Researcher: The target is a BON domain-containing protein from Desulfovermiculus, and the site is one of its helices with the neighbouring strand and loops. The binder is a nanobody, numbered sequentially rather than by an antibody scheme.

Target: MDQDSHRQDPSFQEEMEHLSDEEAEEAIWDRIVDQAEVDMENLHLQCQNGVVSVEGLLPSALQYHELMRVLRDELNLEHVVDRIRIQDEVNLGDDEDLDLYIPDEE

Starting binder: EVQLVESGGGLVQAGGSLRLSCAASGSISSNNSMGWYRQAPGKQRVVVASISSGGTADYSNSVKGRFTISRDNAKNTVYLQMNSLKPEDTAVYYCWLFITPDDFYWGQGTQVTVSS

Predicted starting complex, target first:
Amino acid sequence: MDQDSHRQDPSFQEEMEHLSDEEAEEAIWDRIVDQAEVDMENLHLQCQNGVVSVEGLLPSALQYHELMRVLRDELNLEHVVDRIRIQDEVNLGDDEDLDLYIPDEE
Amino acid sequence: EVQLVESGGGLVQAGGSLRLSCAASGSISSNNSMGWYRQAPGKQRVVVASISSGGTADYSNSVKGRFTISRDNAKNTVYLQMNSLKPEDTAVYYCWLFITPDDFYWGQGTQVTVSS
């Protein structure tokens, strides 16, 4: 038998419909930990009324794309606001990129 | 705009090696990352490796120790040395260039086929 339990389980979006924002944040976070090869030390995730926002610093573009694959393709989240920056050692001579203070961006 | 041209794909026996190349041309910010993703038939694309302009490389766990990414900034060219190839490495390999989420480019892909 293939993964028939997969078709019998509620989708992640259906699961989120039963969750408070705080519970949804925890569920998404746990899914990222389980499914993504991503260093989450400098990430912050927030869910509000079905809109997921993620911000912070990732060490590589590989991890950025892996995170977005999980959020958009595995979890099928329609409304992801991303404010992620990629650490880049080439910009050590660029003071804006060496400063971990990230200005607010609308 | 930016164009990406891949080369180096082909057919190879398991345990063999291939080297992929990808040249980027156009107006490219000096602060960028280049890399590779792959997509096997009927599967999602997955990122394989990335390298920053400063030379910092990262790899998916599935290829660590077997694949090496490198780049030549003067030529805006990224390379993927693929050693110890396995049949599960069979996929179309796409080069990409990433500056920001809104400034992200992909190539046309090159087929890699690993026979058992």

How do they meet?

Modeller: Every structure and binding effect discussed here is computed, not measured. Binder V47, S50, W96, F98, P101 and F104 cover the target helix at A61, L62, Y64 and H65. Around them, binder N31, T56, D58 and N61 make hydrogen bonds. Each design modifies the template, meaning the best design so far.

Researcher: Does T56S/F98L/T100Q/P101R make this a better or a worse binder?

Modeller: A better one, by prediction, and it becomes the template. Binder P101 rests on target Y64, whereas the long, positive arginine forms a salt bridge with target D82 and hydrogen bonds to the D82 and I84 backbone. Binder L98 keeps target Y64 but leaves H65 and I86, S56 bonds to target D88 instead of E89, and Q100 grazes target L92. The pose shifts, pairing binder R45 with target D73. Arginine plausibly helps, but its effect is not isolated.

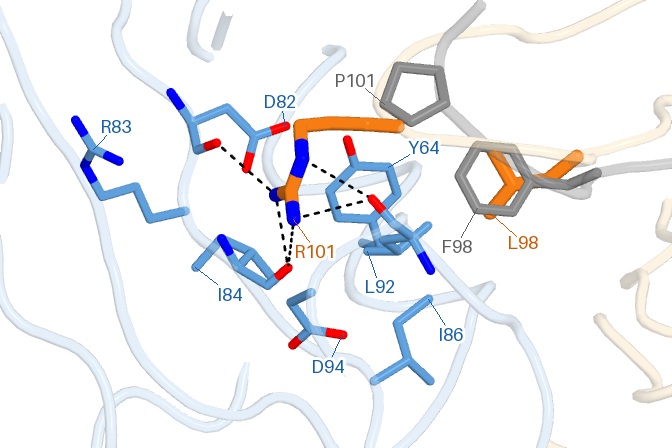
P101R and F98L near target Y64, D82 and I84, with old side chains gray, new ones orange and target residues blue. Each close-up shows one of several predicted models, with close polar atoms joined by dashes; the text counts only contacts that most of the models share.

Researcher: Is the S56I/D102A design going to bind worse?

Modeller: Yes, it is predicted to. Isoleucine lacks serine's hydroxyl, so binder position 56 trades its hydrogen bond to target D88 for simple contact. Binder D102 pairs with target R72, touches M68 and bonds through its backbone to Y64; in the shifted pose, alanine keeps none of this. Either loss could matter.

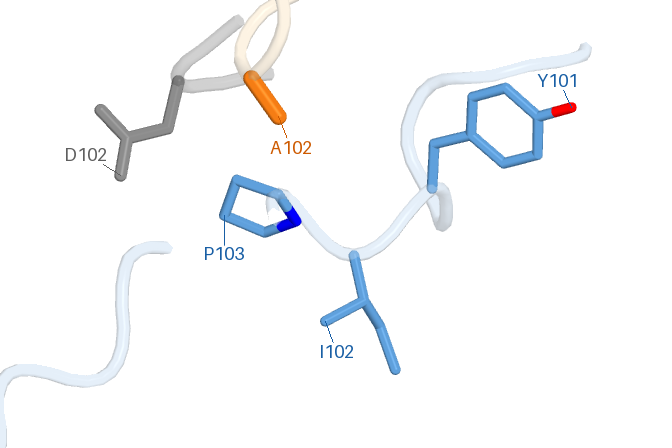
D102A, with the old binder laid onto the new pose, near target Y101, I102 and P103.

Researcher: Is S33I/Y59G worth pursuing for binding?

Modeller: No, predicted binding is far worse. Binder S33 and Y59 only brush target A61 and L62, respectively, and the design has no reliable placement. Those light contacts do not explain the drop, though glycine may loosen the binder's own structure.

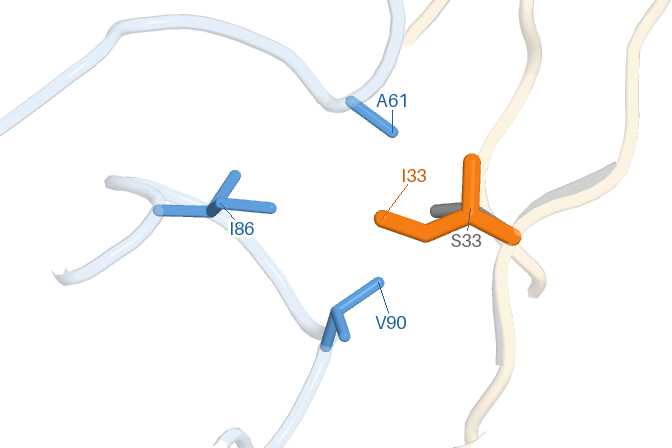
S33I laid onto the template's pose, near target A61, I86 and V90.

Researcher: What is the expected outcome of N31S/R101P relative to the template?

Modeller: Likely impaired binding. Binder S31 bonds to the backbone of target E89, which asparagine only touches, but proline loses arginine's hold on target D82, R83 and I84. The pose shifts, and binder R45 parts from target D73. The losses seem to outweigh the gains, including a bond from binder Q100 to target I86.

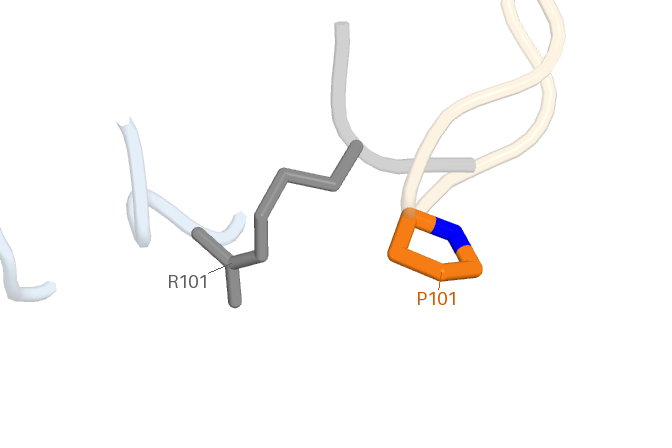
R101P, with the old binder laid onto the new pose and no target residue close enough to draw.

Researcher: Would you expect a better or a worse binder from D58Y/R101V?

Modeller: A far worse one, as modelled. In the template, binder D58 bonds to target S60, and R101 reaches target D82. Tyrosine may crowd the first spot, while valine is short and uncharged. No dependable pose emerges to show the new contacts.

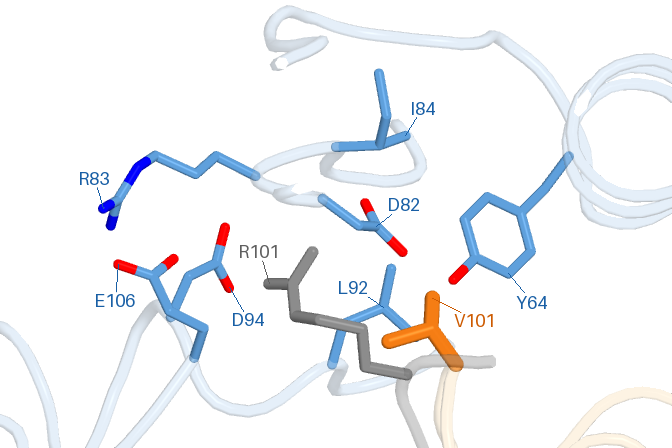
R101V laid onto the template's pose, near target Y64, D82 and I84.

Researcher: Will S52R/G54N/L98W/R101L bind worse?

Modeller: Yes, far worse in the prediction, with no convincing pose. Binder S52 skims target D88 and E89, and G54 has no steady partner. Tryptophan adds bulk where binder L98 meets target Y64, and leucine cannot reproduce the side-chain hydrogen bonds of binder R101. Crowding and lost bonds may both contribute.

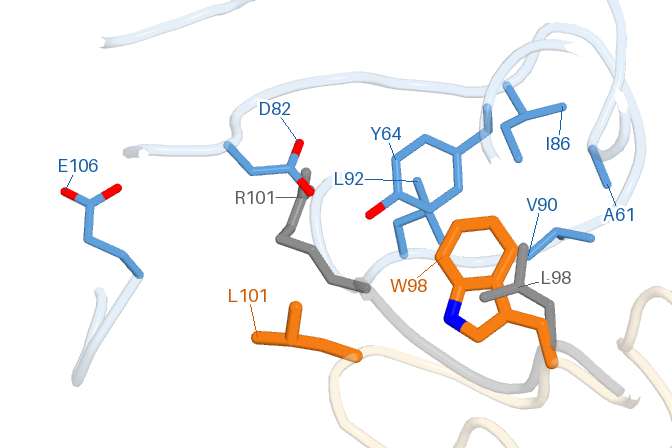
R101L and L98W laid onto the template's pose, near target Y64, D82 and I86.

Researcher: Does N31A/G54K/D58V/D102P merit following up?

Modeller: No, its computed binding is far worse, and its placement is uncertain. The binder loses polar side chains facing target E89, S60 and R72, and gains a lysine where glycine makes no steady contact. Proline also constrains the binder backbone that bonds to target Y64. No single cause can be picked out.

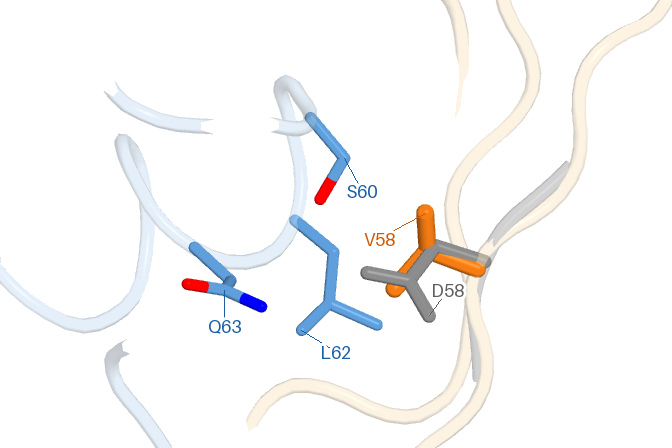
D58V laid onto the template's pose, near target S60, L62 and Q63.

Researcher: How should N31Q/W96H compare with the template?

Modeller: Binding is predicted to be severely impaired, with no trustworthy pose. Glutamine lengthens binder residue 31 beside target E89. Binder W96 lies against target A61 and H65 and hydrogen bonds to H65. Histidine's smaller ring probably cannot fill that space, although both changes may count.

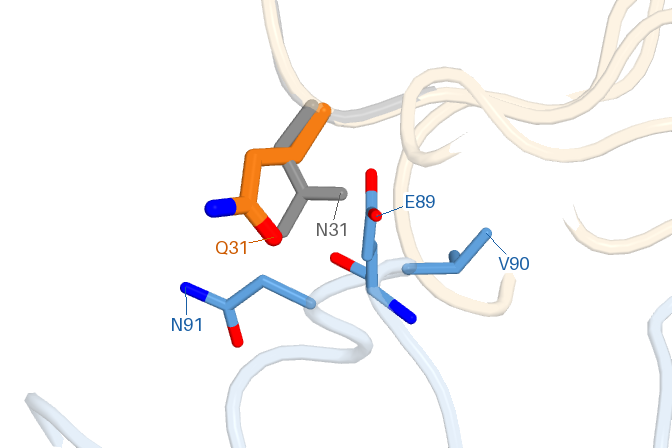
N31Q laid onto the template's pose, near target E89, V90 and N91.

Researcher: Is the binder better or worse with S56E/F104W?

Modeller: Worse, by prediction. Binder S56 hydrogen bonds to target D88, whereas glutamate puts a negative charge beside that acid, suggesting repulsion. Binder W104 covers target Y64 and H65 as phenylalanine does. Elsewhere, binder D58 gains a bond to target Q63, while D102 loses its backbone bond to target Y64.

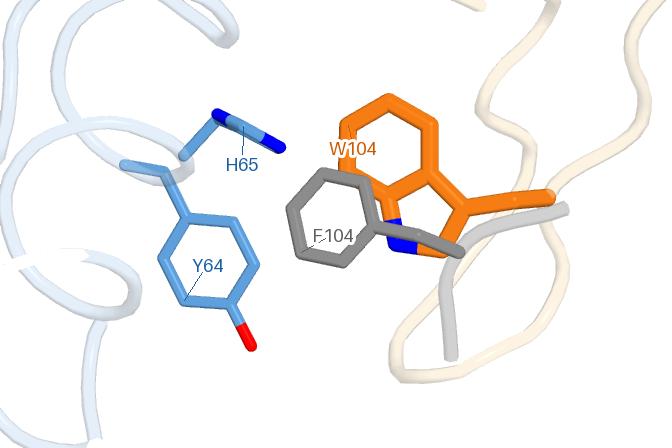
F104W beside target Y64 and H65.

Researcher: Is D58N/Y59F/W96L/L98F going to weaken binding?

Modeller: Yes, greatly, as modelled. The binder adopts a different pose. Its residues 96 and 98 leave the target helix, with L96 meeting target V51 and H79, and F98 meeting target H79, V80 and V81. Binder N58 touches target E78 instead of S60, and F59 has no steady partner. Since F98 fits the helix in the starting design, losing W96 is a likelier cause, though unproven.

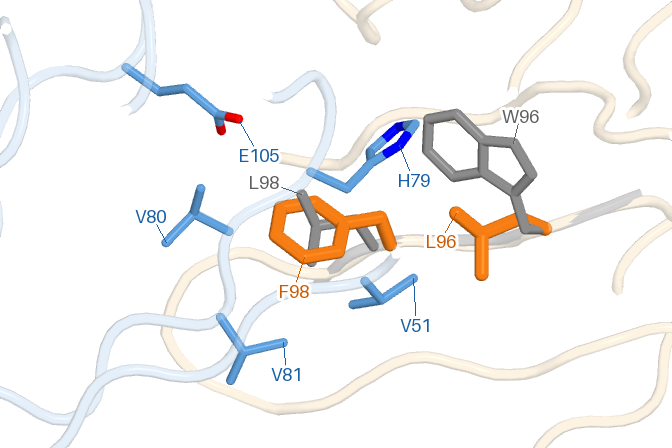
L98F and W96L, with the old binder laid onto the new pose, near target V51, H79, V80 and V81.

Researcher: Is N31E/G54D/Y59L/F104L worth taking further?

Modeller: No, it is expected to bind far worse, and no clear pose emerges. The binder gains two acids against an already acidic target, one where its N31 touches target E89. It also loses the rings of Y59, near target L62, and F104, against target Y64 and H65. Repulsion and poorer packing are both plausible.

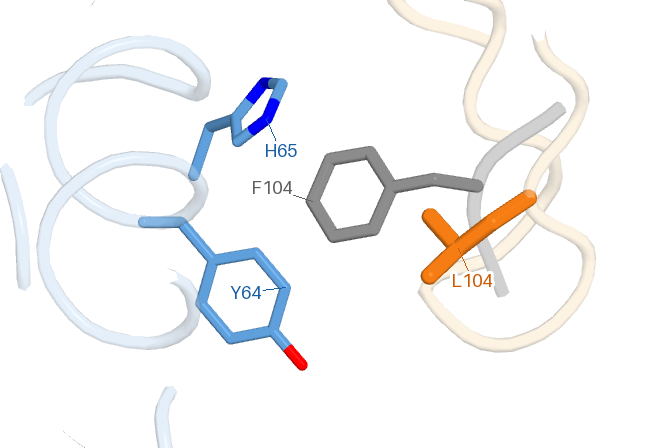
F104L laid onto the template's pose, near target Y64 and H65.

Researcher: What do you expect from A57P/D102G against the template?

Modeller: Likely improved binding, so this becomes the template. Binder G102 gives up aspartate's contacts with target M68 and R72 but keeps the backbone bond to Y64, suggesting the R72 salt bridge is dispensable. Binder position 57 has no steady contact before or after, yet proline may reshape CDR2: binder S52 now meets target D88 and E89 and bonds to the D88 backbone, while binder S56 loses its bond. Either change could be responsible.

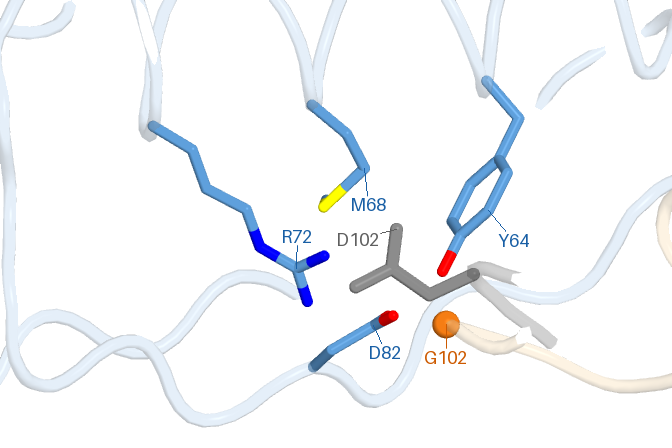
D102G near target Y64, M68 and R72.

Researcher: Does S30E/N31G give a better or a worse binder?

Modeller: A worse one, in the prediction. In this template, binder N31 touches target N91 and bonds to the D94 backbone, while binder S30 grazes target D95. Neither replacement holds a contact, and binder S52 and S56 let go of target D88. Position 31 may need a side chain to support this loop.

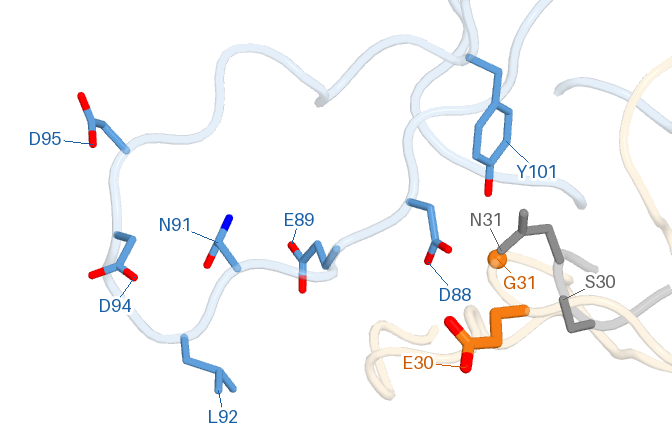
N31G and S30E near target N91, D94 and D95.

Researcher: Will S29N/N31H bind worse?

Modeller: No, it is predicted to bind better, and it becomes the template. Binder H31 stays against target N91 without asparagine's bond to D94. Binder residue 29 brushes target G93 instead of D95, and S52 loses touch with target E89. The contacts do not explain the gain.

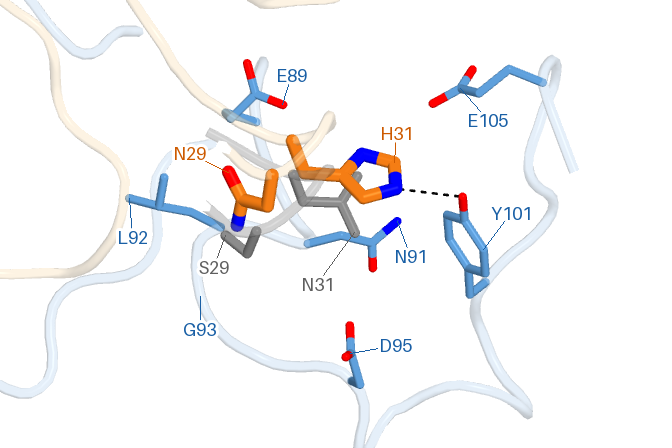
N31H and S29N near target N91, G93 and D95.

Researcher: Is S56N/W96N worth pursuing?

Modeller: No, modelled binding is far worse, with no credible pose. Asparagine enlarges binder residue 56 beside target D88 and replaces the broad W96 ring against target A61 and H65. Every replacement of binder W96 accompanies a large drop, which suggests it matters, though it is never changed alone.

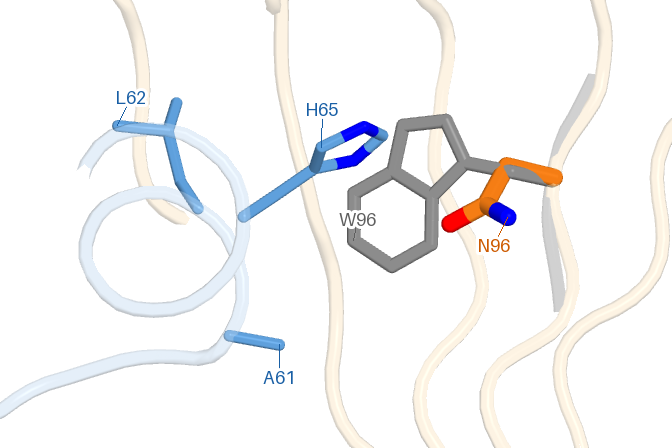
W96N laid onto the template's pose, near target A61, L62 and H65.

Researcher: What is the outlook for S33R/S56T/Q100S/R101P relative to the template?

Modeller: Binding is expected to be greatly impaired, and the pose is unresolved. Binder S33 now bonds to target E89, where arginine may be too large. Binder S56 touches target D88, and Q100 only skims target L92 and G93. Proline again removes the side chain that bonds to target D82 and I84, a probable contributor.

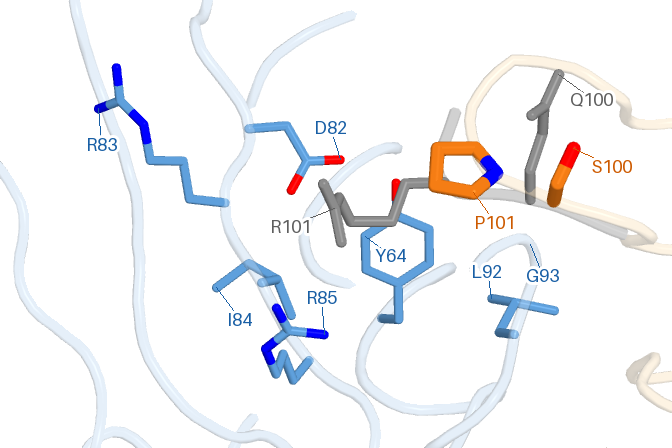
R101P and Q100S laid onto the template's pose, near target D82, I84 and L92.

Researcher: Which design is best overall?

Modeller: The one carrying S29N/N31H/T56S/A57P/F98L/T100Q/P101R/D102G. It is predicted to bind far better than the start, with moderate confidence in its interface.

Its sequence: EVQLVESGGGLVQAGGSLRLSCAASGSINSHNSMGWYRQAPGKQRVVVASISSGGSPDYSNSVKGRFTISRDNAKNTVYLQMNSLKPEDTAVYYCWLLIQRGDFYWGQGTQVTVSS

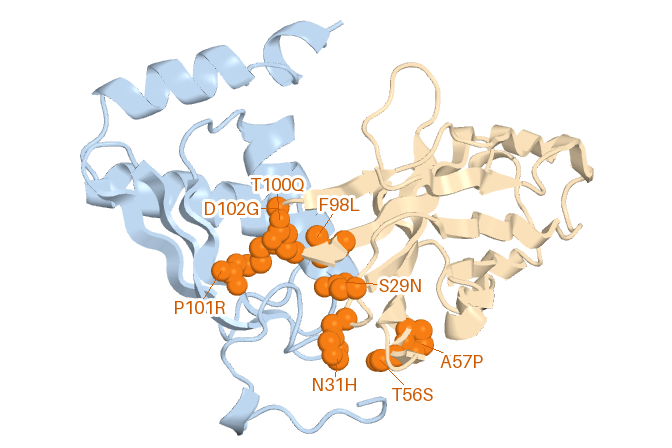
The whole final complex, with the target pale blue, the binder pale orange and side chains that differ from the start as orange spheres.

Researcher: What does this target want from a binder?

Modeller: The predictions favor hydrophobic cover for the target helix around A61, L62, Y64 and H65, supplied by binder V47, W96, L98 and F104. They favor arginine at binder 101, reaching the backbone of target D82 and I84, with glycine beside it keeping a backbone bond to target Y64. Small serines at binder 33, 52, 53 and 56 suit target D88 and E89, and binder H31 rests on target N91. At the edges, binder R45, D58 and N61 give polar partners to target D73, S60 and E37.

Because the changes come in groups, individual preferences remain inferences. The predictions disfavor shrinking binder W96, replacing R101 or D58, stripping the side chain from position 31, and placing acids beside the target's acidic loop.